Side-chain changes in a nanobody against a DndE family protein

The target was the DndE family protein of Methanomethylophilus alvi, modelled with this sequence: MIDTMSSKLKLSKVATQQVDALSKVLGLKRNIICRIALGMSVNLENPPNDEKDTSGQEFNQSTIVGVDEMILTALIANQYKCRIDPDKFFSTYVRLEIVRGLDLMYKIYMRINSPTEFMKEICKLA

The starting nanobody, numbered sequentially rather than by an antibody scheme, was: EVQLVESGGGLVQPGGSLRLSCAASGYTFSNAAVGWYRQAPGKGREFVAAIMVYGSTDYADSVKGRFTISRDNSKNTVYLQMNSLRAEDTAVYYCAAVIPGPGFQKYWGQGTQVTVSS

Co-folded model of the target and the binder:
């Protein structure tokens, strides 16, 4: 596992609670929850809103992004309609996508009446 | 224990407006996804609107453009502003919250009646 200072991100406290709850109900590891959230969010047209709280769970880039940094950078840059700062790629841009993606996962649950249906819908996205 | 209390229901003429409130005790709503649901007599409960932890919203197609969900974290309360009411909106309205934690379950209020009489 390669670990550098620019290769870490910290979620907000609330986003960390969302990850923990989703991990428990879905039976998936936290990094997998984050990857699903990231994938849902980067496919949207517009960039996510800012979120400044970084006092929650820390993650390493290798467990979230793996080998996909170039593709994710392009997708995020397309949302912003400009080049993004590579020094902030993981710590800021990927973080904001994960935060929005977690809310998108909760939005699915709000329409569904059972945890079993929720698991089926989320597994289609993984 | 988490308790949710709906208020603001009543009788209103078609085209009128109501504002429903959902107040929580035993938990701080700022960390919850909160939704409104409704159940008409003889029908199943249906989704109306939701507001997520970070502020995104969702609406059923039947209410989009007429209803607005909002949140006031300082009052630990979620609102549903219902405009341009129609007879088909007649139902018991329930609020529900999904709170991060073990169980990942919706906590329900007792409901408030909305009646739109033509």
């Amino acid at each position: 596992m390669i670990d550098t200072m620019s290769s870490k991100l910290k979620l907000s406290k609330v986003a960390t609670q969302q990850v923990d709850a989703l991990s428990k109900v879905l039976g998936l590891k936290r990094n997998i929850i984050c990857r699903i959230a990231l994938g849902m969010s980067v496919n949207l047209e517009n960039p996510p809103n800012d979120e400044k709280d970084t006092s929650g769970q820390e993650f390493n880039q290798s467990t979230i992004v793996g080998v996909d940094e170039m593709i994710l950078t392009a997708l995020i840059a397309n949302q912003y309609k400009c080049r993004i700062d590579p020094d902030k790629f993981f710590s800021t841009y990927v973080r904001l996508e994960i935060v929005r993606g977690l809310d998108l996962m909760y939005k699915i649950y709000m329409r569904i009446n059972s945890p079993t249906e929720f698991m089926k819908e989320i597994c289609k996205l993984a | 224990e988490v308790q949710l209390v709906e208020s603001g229901g009543g009788l209103v003429q078609p085209g009128g407006s109501l504002r429903l409130s959902c107040a929580a005790s035993g938990y701080t709503f700022s960390n919850a996804a909160v939704g409104w649901y409704r159940q008409a007599p003889g029908k199943g409960r249906e989704f109306v609107a939701a507001i997520m932890v970070y502020g995104s919203t969702d609406y059923a197609d039947s209410v989009k453009g007429r209803f607005t969900i909002s949140r006031d974290n300082s009052k630990n309360t979620v609102y549903l502003q219902m405009n341009s009411l129609r007879a088909e909106d007649t139902a018991v309205y329930y609020c529900a919250a999904v709170i991060p934690g073990p169980g990942f379950q919706k906590y329900w209020g007792q409901g408030t009646q909305v009646t739109v009489s033509s």

Every structure and binding outcome here was computed, not measured in an experiment.

Phe104Ile + Lys106Arg, in the binder's CDR3, increased predicted affinity. Isoleucine kept phenylalanine's contacts with target Ala21, Leu22, Val25, Tyr106 and Tyr109, but lost Phe118 and a backbone hydrogen bond to Tyr109, suggesting that this hydrophobic patch did not require a ring. Arginine, like lysine, donated hydrogen bonds to the target backbone at Tyr109 and Ile112. Neither change could be credited alone, and both entered the baseline, the design on which further variants were built.

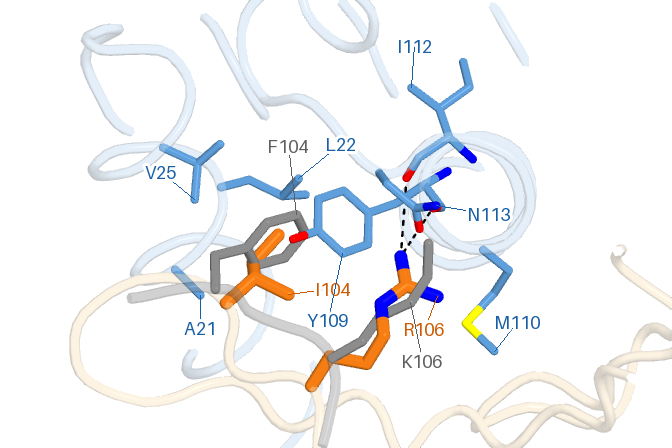
Phe104Ile + Lys106Arg near target Leu22, Val25, Tyr109 and Ile112, with old side chains gray, new ones orange and target residues blue. Each close-up shows one of several predicted models, with close polar atoms joined by dashes; the discussion ignores those that don't recur across predictions.

Asn31Arg + Val34Met + Pro100Ala left predicted binding essentially unchanged. In CDR1, residue 31 still lay against target Val14 and residue 34 only grazed Met110. In CDR3, alanine met target Gln17 and Gln18 as proline had. The new side chains apparently did much the same work as the old, and the baseline stood.

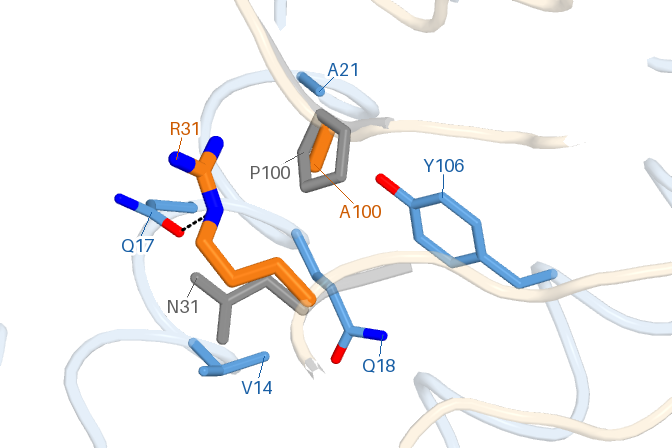
Pro100Ala and Asn31Arg beside target Val14, Gln17 and Gln18.

With Asn31Arg + Ala33Thr + Val34Met, all in CDR1, predicted binding improved. Arg31 reached target Gln17 as well as Val14, Thr33 kept alanine's contact with target Met110, and Met34 remained peripheral. Comparison with the previous variant pointed to threonine, whose branched side chain may have filled the space better, but the two also differed at position 100. All three changes were carried forward.

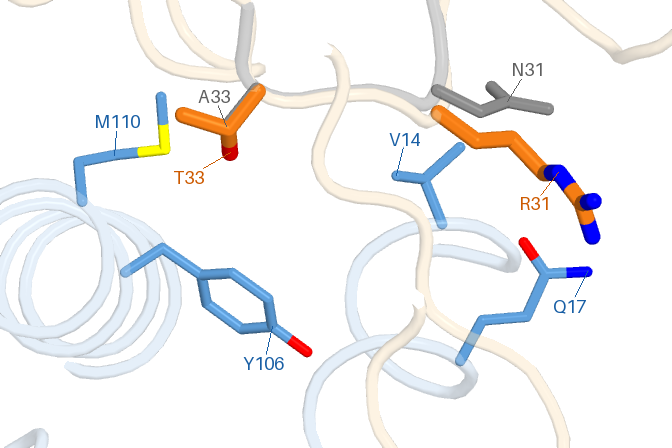
Asn31Arg and Ala33Thr with target Val14, Gln17, Tyr106 and Met110.

Met52Ala + Tyr54Gly, in CDR2, raised predicted affinity and became the baseline. Ala52 still touched target Asp103 and Lys107. Gly54 gave up the ring's packing against target Glu51, Val99 and Asp103 but retained its backbone hydrogen bond to Asp103. Smaller side chains may have let the binder settle differently: its Thr33 moved from target Met110 to Tyr106 and Lys107, and its framework Tyr37 gained a hydrogen bond to the backbone of target Arg111.

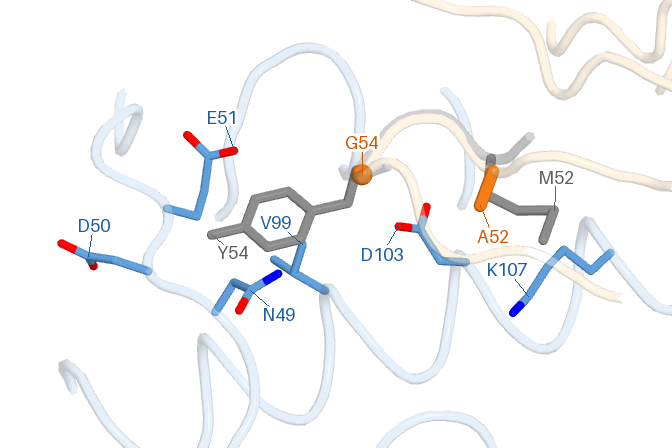
Met52Ala + Tyr54Gly near target Glu51, Val99, Asp103 and Lys107.

Ser30Phe + Pro100Phe sharply reduced predicted binding and was dropped. In CDR1, Ser30 had brushed target Val14, whereas Phe30 found no lasting partner. In CDR3, Phe100 kept target Gln18 and Tyr106 but lost Gln17. A large ring may have fitted poorly where compact proline had sat, though either change could have been responsible.

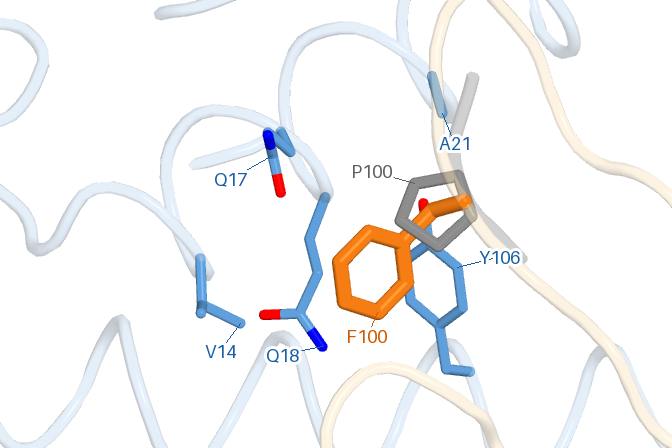
Pro100Phe beside target Gln17, Gln18 and Tyr106.

Arg31Gln + Ala50Trp + Gly103Leu caused a large decrease in predicted affinity. The variant could not be placed reliably on the target, so its contacts were unknown. In the baseline, which was retained, Arg31 touched target Gln17, CDR2 Ala50 rested on target Met110, and CDR3 Gly103 skimmed target Ala21, Lys24 and Val25. Crowding at either small residue was a plausible cause.

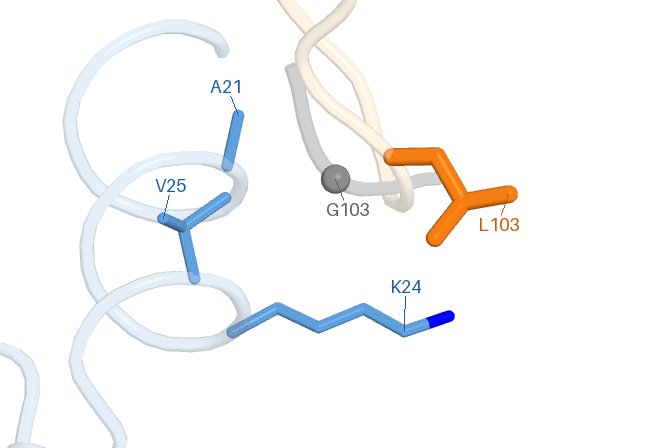
Gly103Leu, laid onto the baseline's pose, near target Ala21, Lys24 and Val25.

After Arg31Ser + Ser56Tyr, predicted binding was about the same. Residue 31 switched from target Gln17 to Val14. In CDR2, Tyr56 traded serine's hydrogen bond to target Lys107 for one to the Asn49 backbone, and spread across target Asn49, Arg100, Asp103 and Lys107. The broader contact brought no net gain, and neither change was kept.

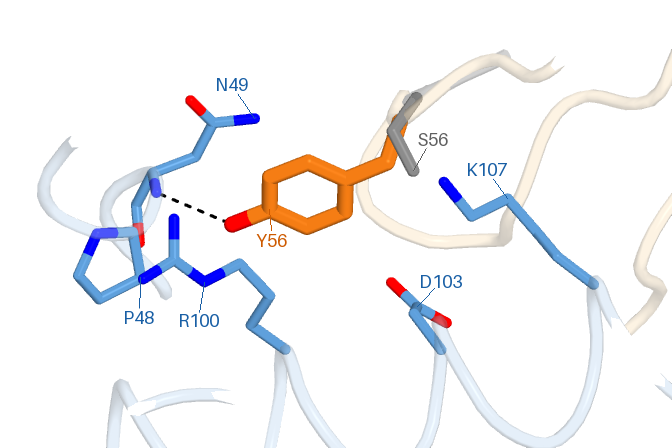
Ser56Tyr among target Asn49, Arg100, Asp103 and Lys107.

Gly54Tyr + Pro100Ala + Pro102Gly lowered predicted affinity and was set aside. The restored tyrosine hydrogen-bonded to target Ser12 and Glu51 and lay against Glu51, Val99 and Asp103. Ala100 preserved proline's contacts, and residue 102 stayed at the fringe near target Lys24. The contacts at these positions did not explain the decrease. Renewed bulk in CDR2, or a more flexible CDR3 without its two prolines, might have been the cost.

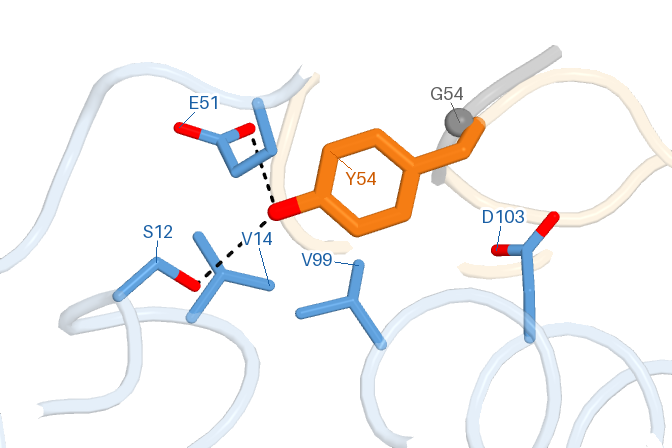
Gly54Tyr with target Ser12, Glu51, Val99 and Asp103.

Pro100Ala + Arg106Met made little difference to predicted binding, so the baseline stayed. Ala100 again held target Gln17, Gln18 and Tyr106. Methionine lost arginine's hydrogen bonds to target Asn113 and to the backbone of Tyr109, Met110 and Ile112, and instead nestled against Met110 and Asn113. This packing, with new contacts from binder Phe47 and Trp108, may have compensated.

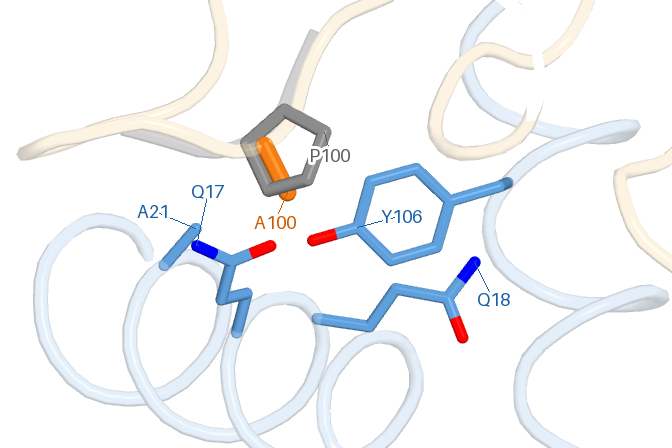
Pro100Ala near target Gln17, Gln18 and Tyr106.

With Pro100Ser + Gly101Pro, in CDR3, predicted affinity fell steeply. Ser100 formed a hydrogen bond to target Tyr106 but let go of Gln17 and Gln18. Pro101 met target Gln17, whereas glycine had only brushed Ala21. Proline restricts the backbone and glycine frees it, so moving the proline may have disfavored the loop's bound shape. The pair was discarded.

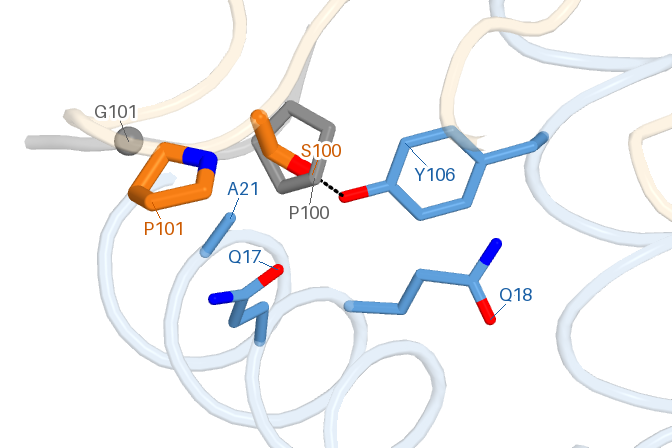
Pro100Ser + Gly101Pro beside target Gln17, Gln18, Ala21 and Tyr106.

Val53Ile + Gly103Arg greatly reduced predicted binding and was not kept. In CDR2, residue 53 left the hydrophobic target Val14 for Asp103, gaining a backbone hydrogen bond but setting a nonpolar side chain against a charged one. Binder Arg103 made only glancing contact with target Ala21. Losing the Val14 contact or losing glycine's flexibility could each have mattered.

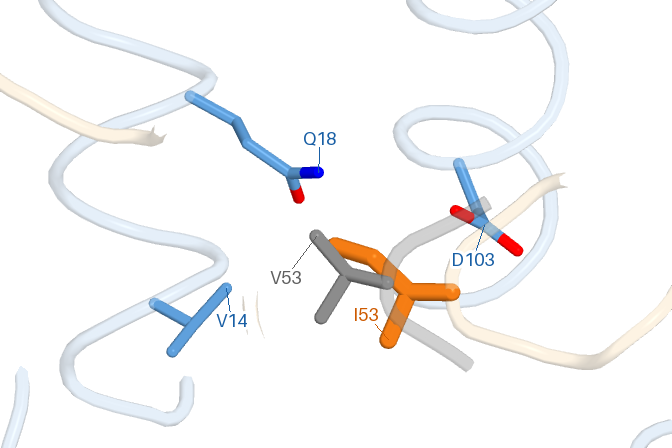
Val53Ile with target Val14, Gln18 and Asp103.

Val53Phe + Ser56Asp, in CDR2, decreased predicted affinity. Phe53 lost target Val14 and scarcely reached Asp103, while Asp56 exchanged the hydrogen bond to target Lys107 for contact with Leu104, a poor partner for a charge. Binder Gly54 also lost its backbone hydrogen bond. These losses apparently outweighed new salt bridges from binder Arg31 to target Glu51 and Asp103, and the baseline remained.

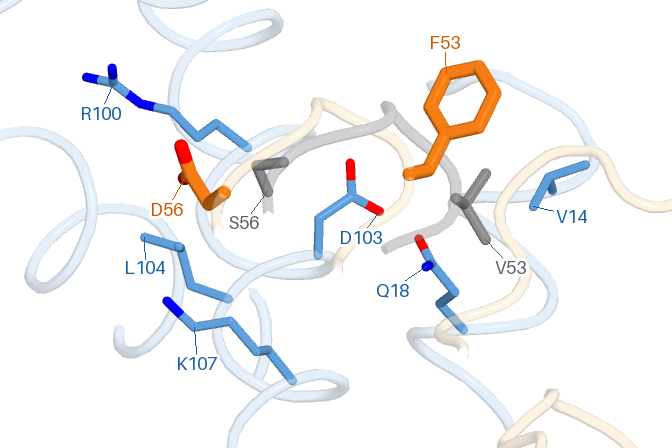
Val53Phe + Ser56Asp near target Val14, Asp103, Leu104 and Lys107.

For Arg31Asn + Gly54Gln, predicted binding was effectively unchanged, and neither was adopted. Asn31 hydrogen-bonded to target Gln17, where arginine had packed. Gln54 kept the backbone bond to target Asp103 and also leaned on that residue, so glycine was not essential. The salt bridge from binder Asp58 to target Lys107 disappeared without a net penalty.

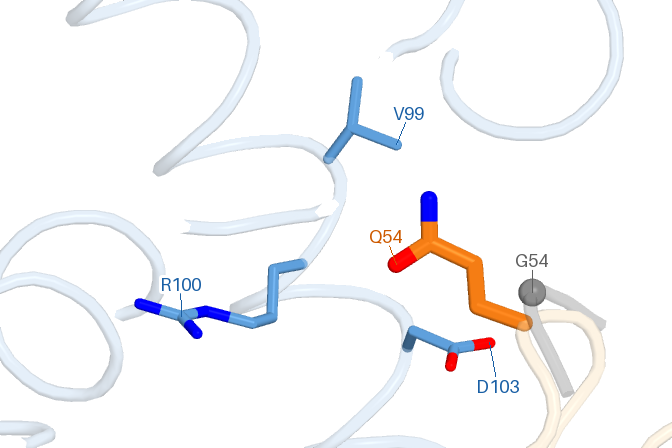
Gly54Gln beside target Val99, Arg100 and Asp103.

Arg31Leu + Arg106Met held predicted affinity about level and did not replace the baseline. Leu31 kept target Gln17 and added Val14. Met106 again gave up arginine's hydrogen bonds and rested on target Met110 and Asn113, supporting the idea that this helix end accepted either a hydrogen-bond donor or a long nonpolar side chain.

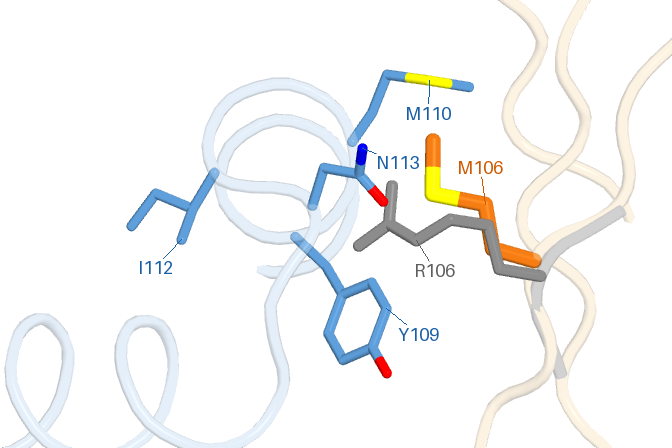
Arg106Met with target Tyr109, Met110, Ile112 and Asn113.

Thr33Leu + Val98Tyr + Gly103His cut predicted affinity severely and was rejected. No dependable model of the complex emerged. In the baseline, Thr33 sat against target Tyr106 and Lys107, CDR3 Val98 against target Tyr106, Tyr109 and Met110, and Gly103 at the rim. Larger side chains may have lacked room against this central helix.

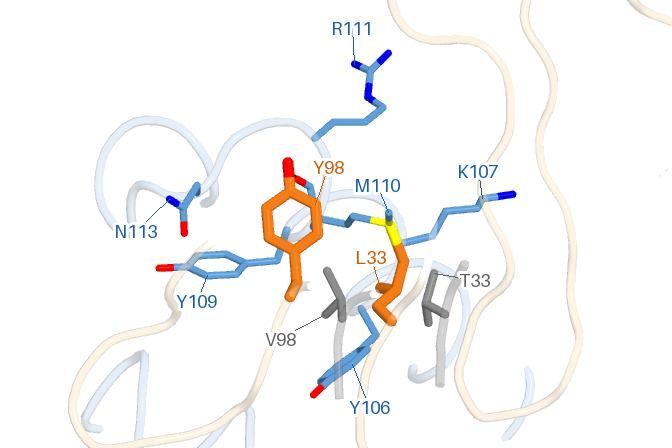
Val98Tyr and Thr33Leu near target Tyr106, Lys107, Tyr109 and Met110.

With Ser30Asp + Gly35Gln, in CDR1, predicted binding was much reduced, and the baseline was kept. Ser30 and Gly35 had only grazed target Val14 and Met110, respectively, and the variant's placement was too uncertain to explain the loss. Glutamine may have needed space near Met110 that glycine had left free.

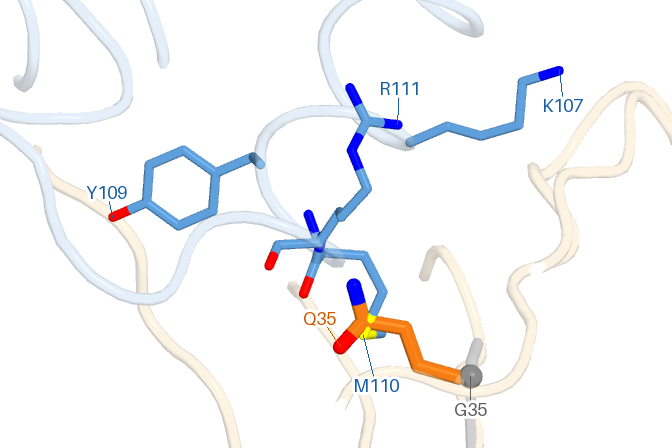
Gly35Gln, superimposed on the baseline's pose, near target Tyr109, Met110 and Arg111.

Ala50Trp + Gly54Arg + Gly103Ser brought a large drop in predicted affinity and was discarded. Arg54 formed salt bridges with target Glu51 and Asp103 and a hydrogen bond to Gln18, while Ser103 hardly met target Val25. Residue 50, however, moved from target Met110 to Asp103 and Lys107, and binder Tyr37 lost its hydrogen bonds to the target backbone at Met110 and Arg111. Tryptophan may have pried this region apart, although its effect was not isolated.

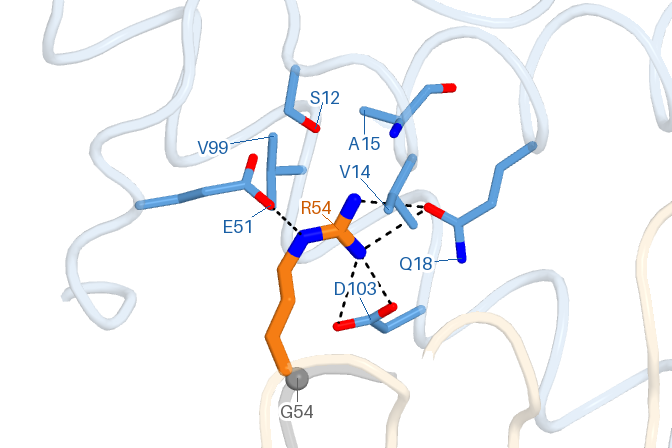
Gly54Arg among target Gln18, Glu51, Val99 and Asp103.

The best design overall was Asn31Arg + Ala33Thr + Val34Met + Met52Ala + Tyr54Gly + Phe104Ile + Lys106Arg, with predicted binding greatly improved over the start and a confidently modelled interface.

Its sequence was: EVQLVESGGGLVQPGGSLRLSCAASGYTFSRATMGWYRQAPGKGREFVAAIAVGGSTDYADSVKGRFTISRDNSKNTVYLQMNSLRAEDTAVYYCAAVIPGPGIQRYWGQGTQVTVSS

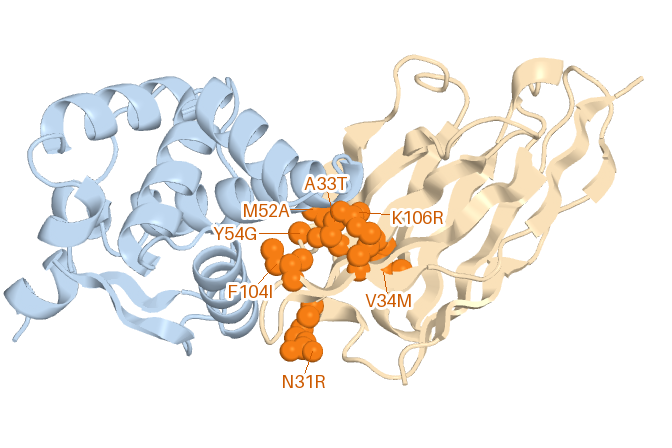
The whole final complex, with the target pale blue, the binder pale orange and side chains that differ from the start as orange spheres.

The predictions favored compact side chains against the target helix spanning Asp103 to Arg111. Binder Thr33, Ala50, Ala52 and Val98 supplied that packing, while Tyr37 hydrogen-bonded to the target backbone and the Gly54 backbone bonded to target Asp103. Around them, the favored arrangement had hydrophobic Ile104 on the target's Ala21, Leu22 and Val25 patch, Val53 on target Val14, proline or alanine at 100 against target Gln17 and Gln18, and polar Ser56 and Asp58 facing target Lys107.

The predictions left more freedom elsewhere on the binder, accepting arginine or methionine at 106, glutamine at 54, tyrosine at 56, and arginine, serine, asparagine or leucine at 31. They disfavored variants that enlarged Thr33, Gly35, Ala50, Val53 or Val98, replaced Ser30, Gly101, Pro102 or Gly103, put tyrosine or arginine at 54, or put phenylalanine or serine at 100. Because these changes came in combinations, each remained a caution rather than a proven cause. Overall, predicted affinity seemed to depend more on a close central fit than on added hydrogen bonds or salt bridges.